Designing a minibinder for a bacterial SIS domain-containing protein

The target, an SIS domain-containing protein from bacteria, had this sequence: MIRSTRGRIITTGVGTSAAVARKIAHSLSCIERPTFFLSPADAVHGALGSVQPGDIAILISKGGETSEILALIPALKTKNIPIIAVTERDSSVIARHSAVVLRVAVEQEADEFNMLATTSSMAVTAVFDAICIAVMRLTGFSREQFAVIHPGGAVGARLRQNEGEQEDE

The starting binder, 85 residues with three helices, had this one: NGMDMWFKDQNRALVRENFAQYGDSPDVQRLLEELTDEMFEQILAAADQIVAAGGDEETLRILEYHAREISRAILRTWRKLKALQ

Computed backbone of the complex, before any changes:
Amino acid sequence: MIRSTRGRIITTGVGTSAAVARKIAHSLSCIERPTFFLSPADAVHGALGSVQPGDIAILISKGGETSEILALIPALKTKNIPIIAVTERDSSVIARHSAVVLRVAVEQEADEFNMLATTSSMAVTAVFDAICIAVMRLTGFSREQFAVIHPGGAVGARLRQNEGEQEDE
Amino acid sequence: NGMDMWFKDQNRALVRENFAQYGDSPDVQRLLEELTDEMFEQILAAADQIVAAGGDEETLRILEYHAREISRAILRTWRKLKALQ
Repeated sequence: MIRSTRGRIITTGVGTSAAVARKIAHSLSCIERPTFFLSPADAVHGALGSVQPGDIAILISKGGETSEILALIPALKTKNIPIIAVTERDSSVIARHSAVVLRVAVEQEADEFNMLATTSSMAVTAVFDAICIAVMRLTGFSREQFAVIHPGGAVGARLRQNEGEQEDE
Repeated sequence: NGMDMWFKDQNRALVRENFAQYGDSPDVQRLLEELTDEMFEQILAAADQIVAAGGDEETLRILEYHAREISRAILRTWRKLKALQ
């Protein structure tokens, strides 16, 4: 589903999940899967209009109960936008309203107080890296396509050098 | 390949950022590079299995399994970093 959508992908989250959502949007865009981050605050004030039929929405919420994310669900359902939940709890409210649940659960966050989302954020980021690599393989995405859109194609002398070397390596 | 290494470089940076408080001694650098290698092995294995998977349910199970293995590797490295202090 995720890897074969015809429309665009939106990602969203709050706090640490927003940072993860932004990283994921960049990574997917780097392999020519058009993806943008949508702030929940802007979304409920009209920016949801940018999400259209054919798009999919990735909602990132560790506990699956983030109120700002929950607020988006009625509009996404009304617009028939498939929802992919990324959460540790497949029984959560966000997961129950989602077409697909990607469960990422961690035993503990890697800090003394178990309060920062360090382990979970790294794990989610890594999972989407695996998704990106798989999509590249399934679509035949090439090193030449990557160089064109990263970083800016025409600006990086390093990328032009690596283009030649990567073909040989 | 070179595109795979771009993702590995991004993960290395993420690992080092998240554990920056532990400094950059040779022991810390070694532990963080070992974590980077372990995570990337899991990432590539997950990608290979997903390419071979027969459907979305199998794909989700593969991703959940590897996410769990990655989280465990992160926690092992964290405990080792604490032991150095």

The site centered on a largely hydrophobic helical stretch of the target, from M122 to L138, interrupted by D129 and R137. Beside it lay a strand, V100 to R103, leading into an acidic loop. Binder helices 1 and 2 rested mainly on the helical stretch, while helix 3 also followed the strand and loop. All structures and binding outcomes here were computed, not measured. Each mutant was compared with the parent, the best design up to that point.

1. The first mutant changed D to E at position 4 and T to V at position 36. Predicted binding was about the same, and the starting design remained the parent. In helix 1, the longer E4 kept the salt bridge to target R137 and also reached target I133, to no evident benefit. Position 36, in helix 2, had no lasting contact with the target either way.

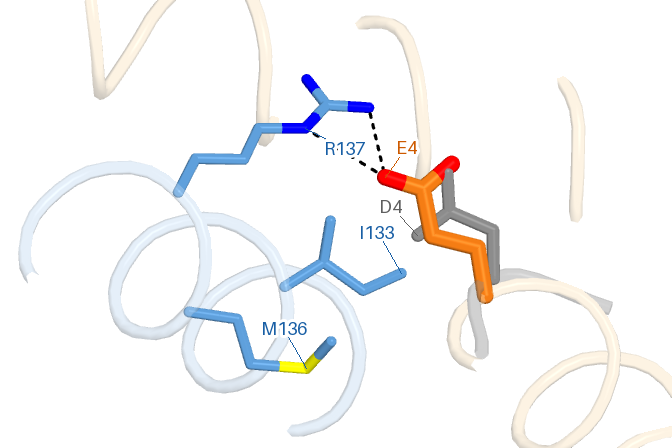
D to E at position 4 near target I133, M136 and R137, with the old side chain gray, the new one orange and target residues blue. These views use one predicted model apiece and draw its polar contacts as dashes; a bond that most other predictions lack is treated as absent in the text.

2. Next came F to L at position 19 and A to P at position 67. This mutant came out far behind in the prediction, with no reliable placement on the target. In the parent, F19 had rested against target A110 and M122, and A67 against target V104. Leucine offers less surface than phenylalanine, and proline lacks the backbone NH needed within helix 3. Either could have been responsible.

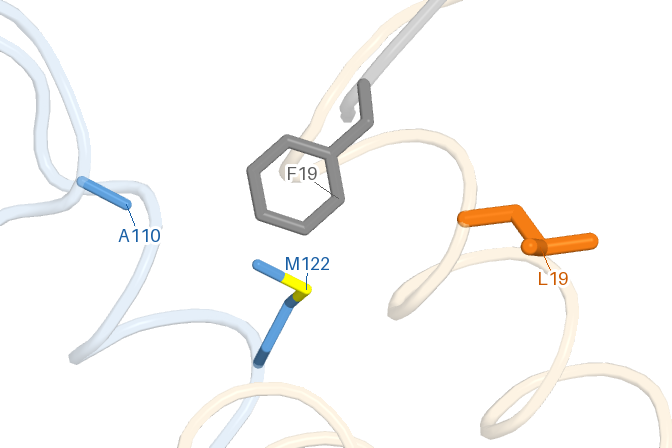
F to L at position 19, overlaid on the parent's pose, with target A110 and M122.

3. Three mutations followed: L to R at position 44, D to W at position 56 and E to R at position 69. The calculation had no real preference, so the parent stayed. L44 had grazed target I133 and R137, and R44 grazed only the latter. The large W56 ring turned a faint touch on target M1 into packing, while position 69 stayed out of contact. Binder K82 also paired with target E112, yet these additions brought no net gain.

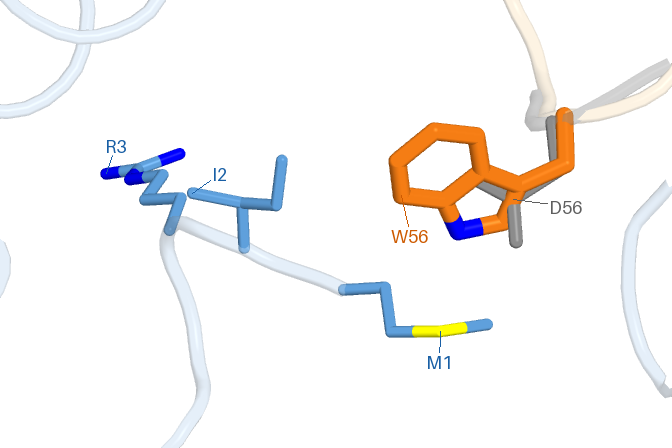
D to W at position 56, with target M1, I2 and R3.

4. With M to P at position 3 and E to R at position 69, predicted binding again held level, and neither was adopted. P3 retained the methionine's contacts with target M136, R143 and F146, but gave up F141 and S142. Proline is usually tolerated at the start of a helix, where its missing NH matters little. R69 still made no steady contact.

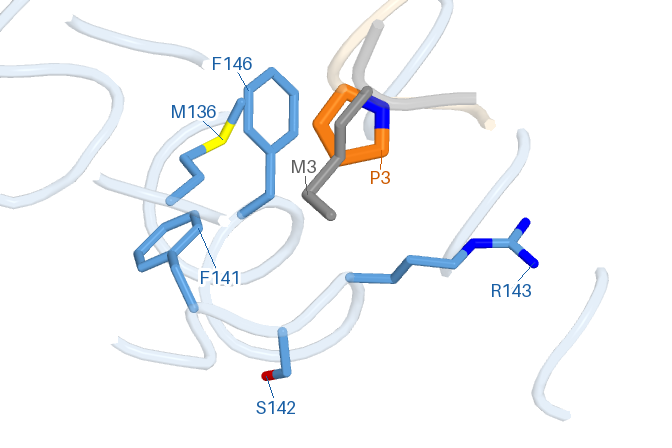
M to P at position 3, with target M136, F141, S142, R143 and F146.

5. This mutant combined F to L at position 7, F to Y at position 40 and A to R at position 47. It was strongly disfavored by the calculation, which found no dependable binding pose. In the parent, F7 had lain against target D129, C132, I133 and M136, A47 against I133 and A134, and F40 had just brushed I133. Losing the aromatic ring at 7 or forcing a long, charged side chain into 47 could plausibly have disrupted this patch, though no mutation was tested separately.

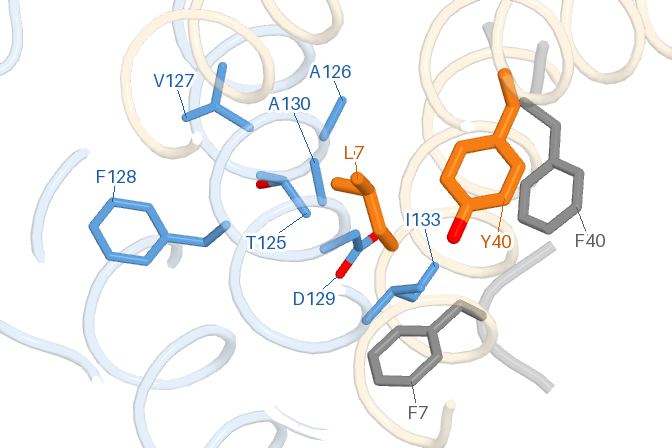
F to L at position 7 and F to Y at position 40, overlaid on the parent's pose, with target residues including D129, A130 and I133.

6. Changing D to N at position 4 and D to E at position 9 left predicted binding essentially unchanged, and the parent was kept. The neutral N4 lost the salt bridge and only skimmed target I133 and R137, suggesting that this charge pair was dispensable here. Neither acid at position 9 engaged the target steadily.

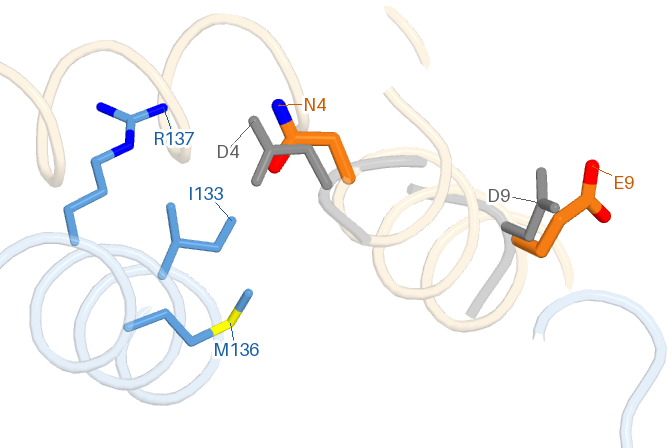
D to N at position 4 and D to E at position 9, with target I133, M136 and R137.

7. Then came D to E at position 4, D to W at position 56 and L to A at position 60. This mutant was predicted to bind better and became the parent. E4 again added target I133 to its R137 salt bridge. L60 had packed on target V100 and L102, whereas A60 only grazed V101 and L102, and W56 now covered V100 as well as M1. The smaller residue may have made room for tryptophan on the hydrophobic strand. The other two mutations had appeared in level mutants, but A60 was never tested alone, so the credit belonged to the combination.

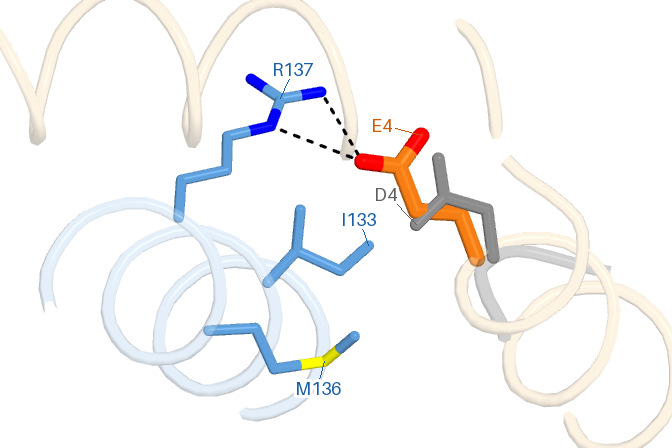
D to E at position 4, with target I133, M136 and R137.

8. On that background, M to P at position 3 and L to R at position 44 were predicted to improve binding, and both were carried forward into a new parent. P3 again kept target M136, R143 and F146, and nearby binder W6 gained target H26. R44, however, sat close to the like charge of target R137. Both mutations had earlier appeared in mutants with no gain. Proline may have helped the start of helix 1 settle, but the contacts did not clearly explain the result.

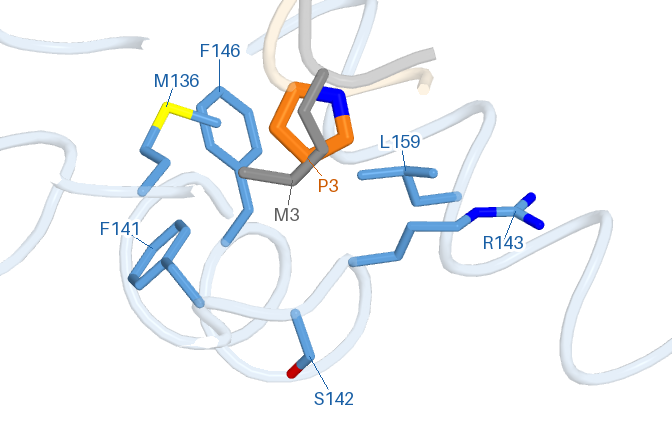
M to P at position 3, with target residues including M136, R143 and F146.

9. Two serines came next, D to S at position 48 and A to S at position 67. The prediction was a draw, and the parent stood. S48 replaced the salt bridge to target R137 with a hydrogen bond, so a short polar group seemed sufficient. S67, only slightly larger than alanine, still fitted against target V104.

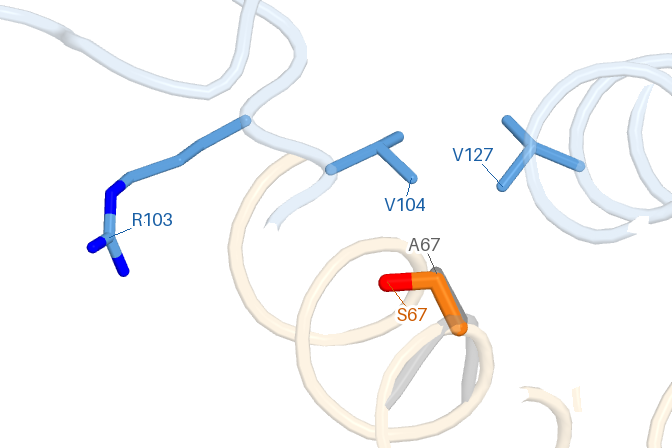
A to S at position 67, with target R103, V104 and V127.

10. The mutations A to E at position 13, E to D at position 33 and T to V at position 36 made no appreciable difference to predicted binding, and none was retained. These positions in helices 1 and 2 had no steady hold on the target before or after. Binder W6 lost its contact with target V155 without apparent cost.

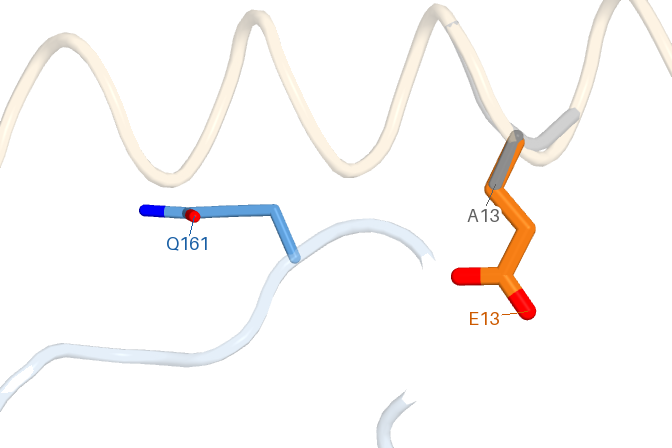
A to E at position 13, with target Q161.

11. This mutant carried D to N at position 24, A to S at position 53 and A to S at position 67. It came out level in the prediction, leaving the parent in place. Positions 24 and 53 lay in binder loops and stayed clear of the target. Serine at 67 once more preserved the packing on target V104.

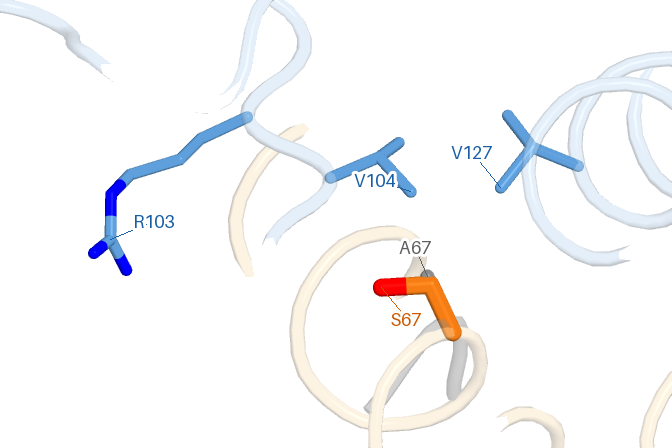
A to S at position 67, beside target R103, V104 and V127.

12. With V to I at position 15, E to Q at position 64 and A to K at position 67, predicted binding was much weaker, and the mutant was dropped. I15, like valine, hardly reached target M122. Q64 lost both the packing and the salt bridge with target R103. K67 touched more than alanine had, adding target A123, V127 and a hydrogen bond to the A105 backbone. More contacts did not mean a better design: a charged lysine among hydrophobic residues may have been costly, as may the lost salt bridge.

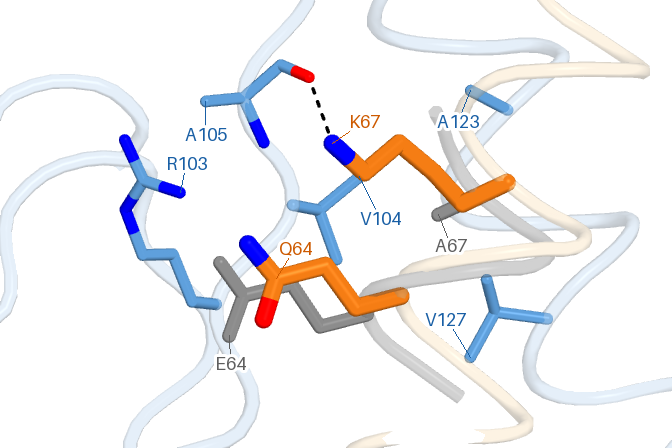
A to K at position 67 and E to Q at position 64, with target R103, V104, A105, A123 and V127.

13. Next were Q to L at position 10, A to V at position 67 and R to G at position 72. The calculation disfavored them, so the parent stayed. L10 remained marginal, near target K23 and S27. V67 still met target V104, but binder L63 lost target L102 and binder I70 lost target A126, as though the branched side chain had nudged helix 3. Glycine removed the salt bridge to target E107 and also tends to destabilize helices, so the cause remained uncertain.

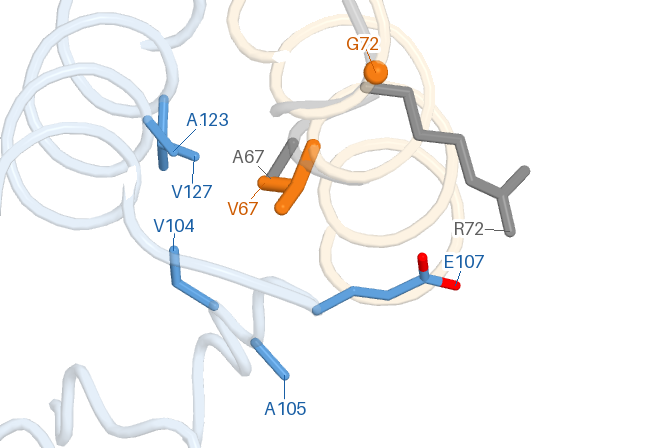
A to V at position 67 and R to G at position 72, with target V104, A105, E107, A123 and V127.

14. Together, D to M at position 9, E to D at position 64 and L to H at position 75 were predicted to impair binding and were set aside. In this parent D9 formed a salt bridge with target R158, which M9 traded for packing on V155. The shorter D64 still paired with target R103 but no longer packed against it. The more polar H75 only grazed target Q108, where leucine had rested on Q108 and A110. Binder N11 also lost its hydrogen bond to target D129, so several losses may have contributed.

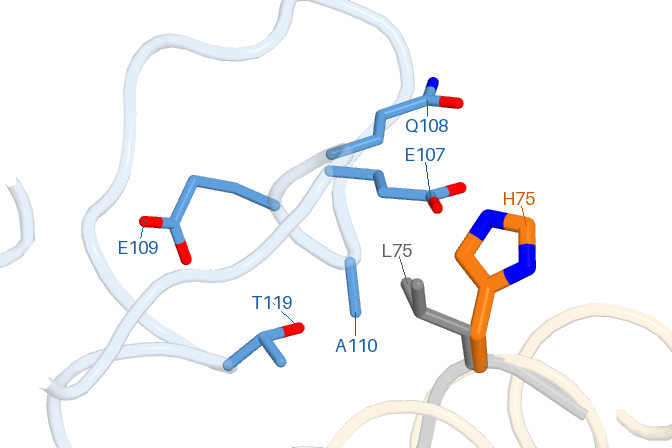
L to H at position 75, with target E107 through A110 and T119.

15. This mutant had D to P at position 48, E to D at position 64 and R to K at position 72. It came out behind in the prediction and was discarded. P48 lost the salt bridge to target R137 and probably strained helix 2. D64 again kept only the charge pairing with target R103. K72, although still positive, failed to hold target E107, perhaps for lack of arginine's reach and broad hydrogen-bonding head.

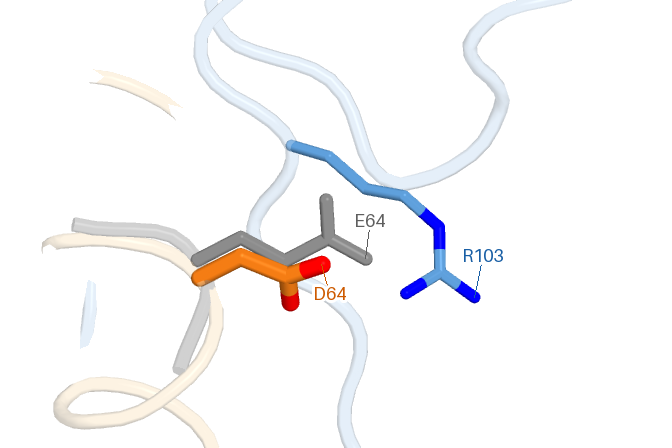
E to D at position 64, with target R103.

16. The combination of G to A at position 2, D to E at position 48 and I to M at position 50 was predicted to bind worse and was not kept. Position 2 only skimmed target V155 either way. E48 had the same charge as aspartate but lost the salt bridge to target R137, suggesting that length mattered. M50 spread from target A134 onto A130 and I131, which either failed to compensate or itself crowded the interface.

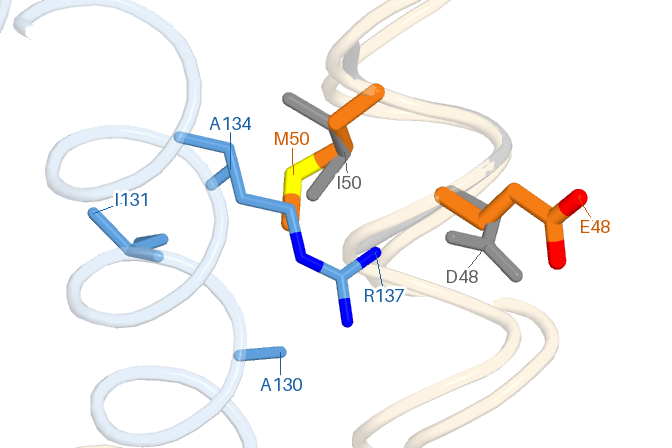
I to M at position 50 and D to E at position 48, with target A130, I131, A134 and R137.

17. For Q to L at position 29 and A to S at position 67, predicted binding was neither clearly stronger nor weaker, and the parent remained. Position 29, in helix 2, stayed off the interface, and S67 packed on target V104 as alanine had.

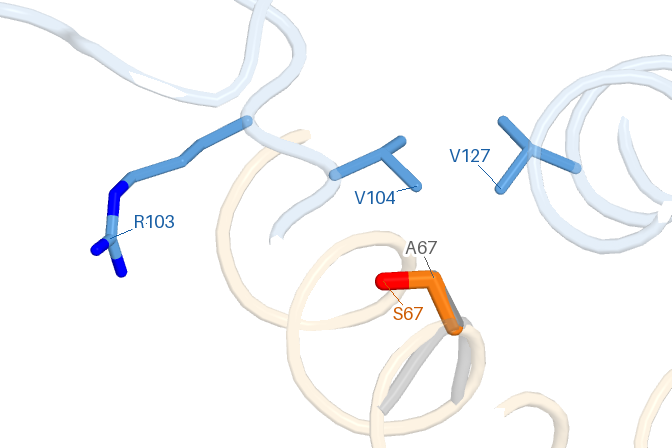
A to S at position 67, near target R103, V104 and V127.

The best design overall was mutant 8, predicted to bind far better than the start, with a confidently modelled interface. It carried M to P at position 3, D to E at position 4, L to R at position 44, D to W at position 56 and L to A at position 60.

Its sequence was: NGPEMWFKDQNRALVRENFAQYGDSPDVQRLLEELTDEMFEQIRAAADQIVAAGGWEETARILEYHAREISRAILRTWRKLKALQ

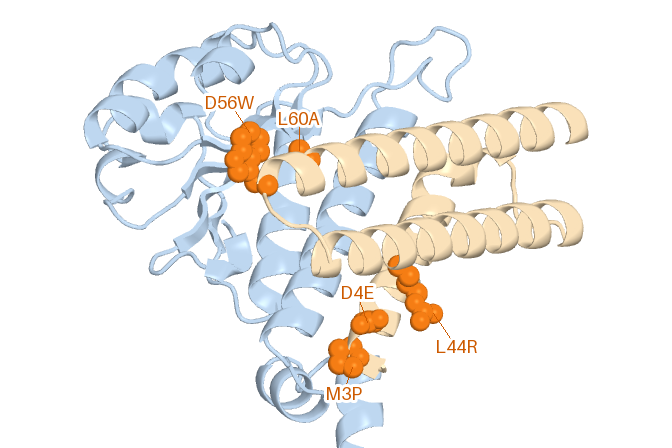
The whole final complex, with the target pale blue, the binder pale orange and side chains that differ from the start as orange spheres.

What did this target want? The predictions favored a hydrophobic face along its helical stretch, supplied by binder F7, L14, F19, I43, A47, I50, V51, L63, I70 and I74. Binder W6 covered target C30 and F146, and L75 and W78 lay on the acidic loop. Many of these were never varied, so their importance was inferred from contacts. The predicted gains came near the edges, from tryptophan at 56 with alanine at 60 and glutamate at 4, then proline at 3 with arginine at 44.

Around that face, the predictions favored keeping binder E64 opposite target R103, R72 opposite target E107, and a short polar residue, aspartate or serine, at 48 opposite target R137. Position 67, against target V104, appeared to need alanine or serine. The changes to avoid, each seen only alongside other mutations, were larger residues at 47 or 67, leucine in place of phenylalanine at 7 or 19, proline within a helix, and swaps at 48, 64 or 72 that kept the charge but altered the reach.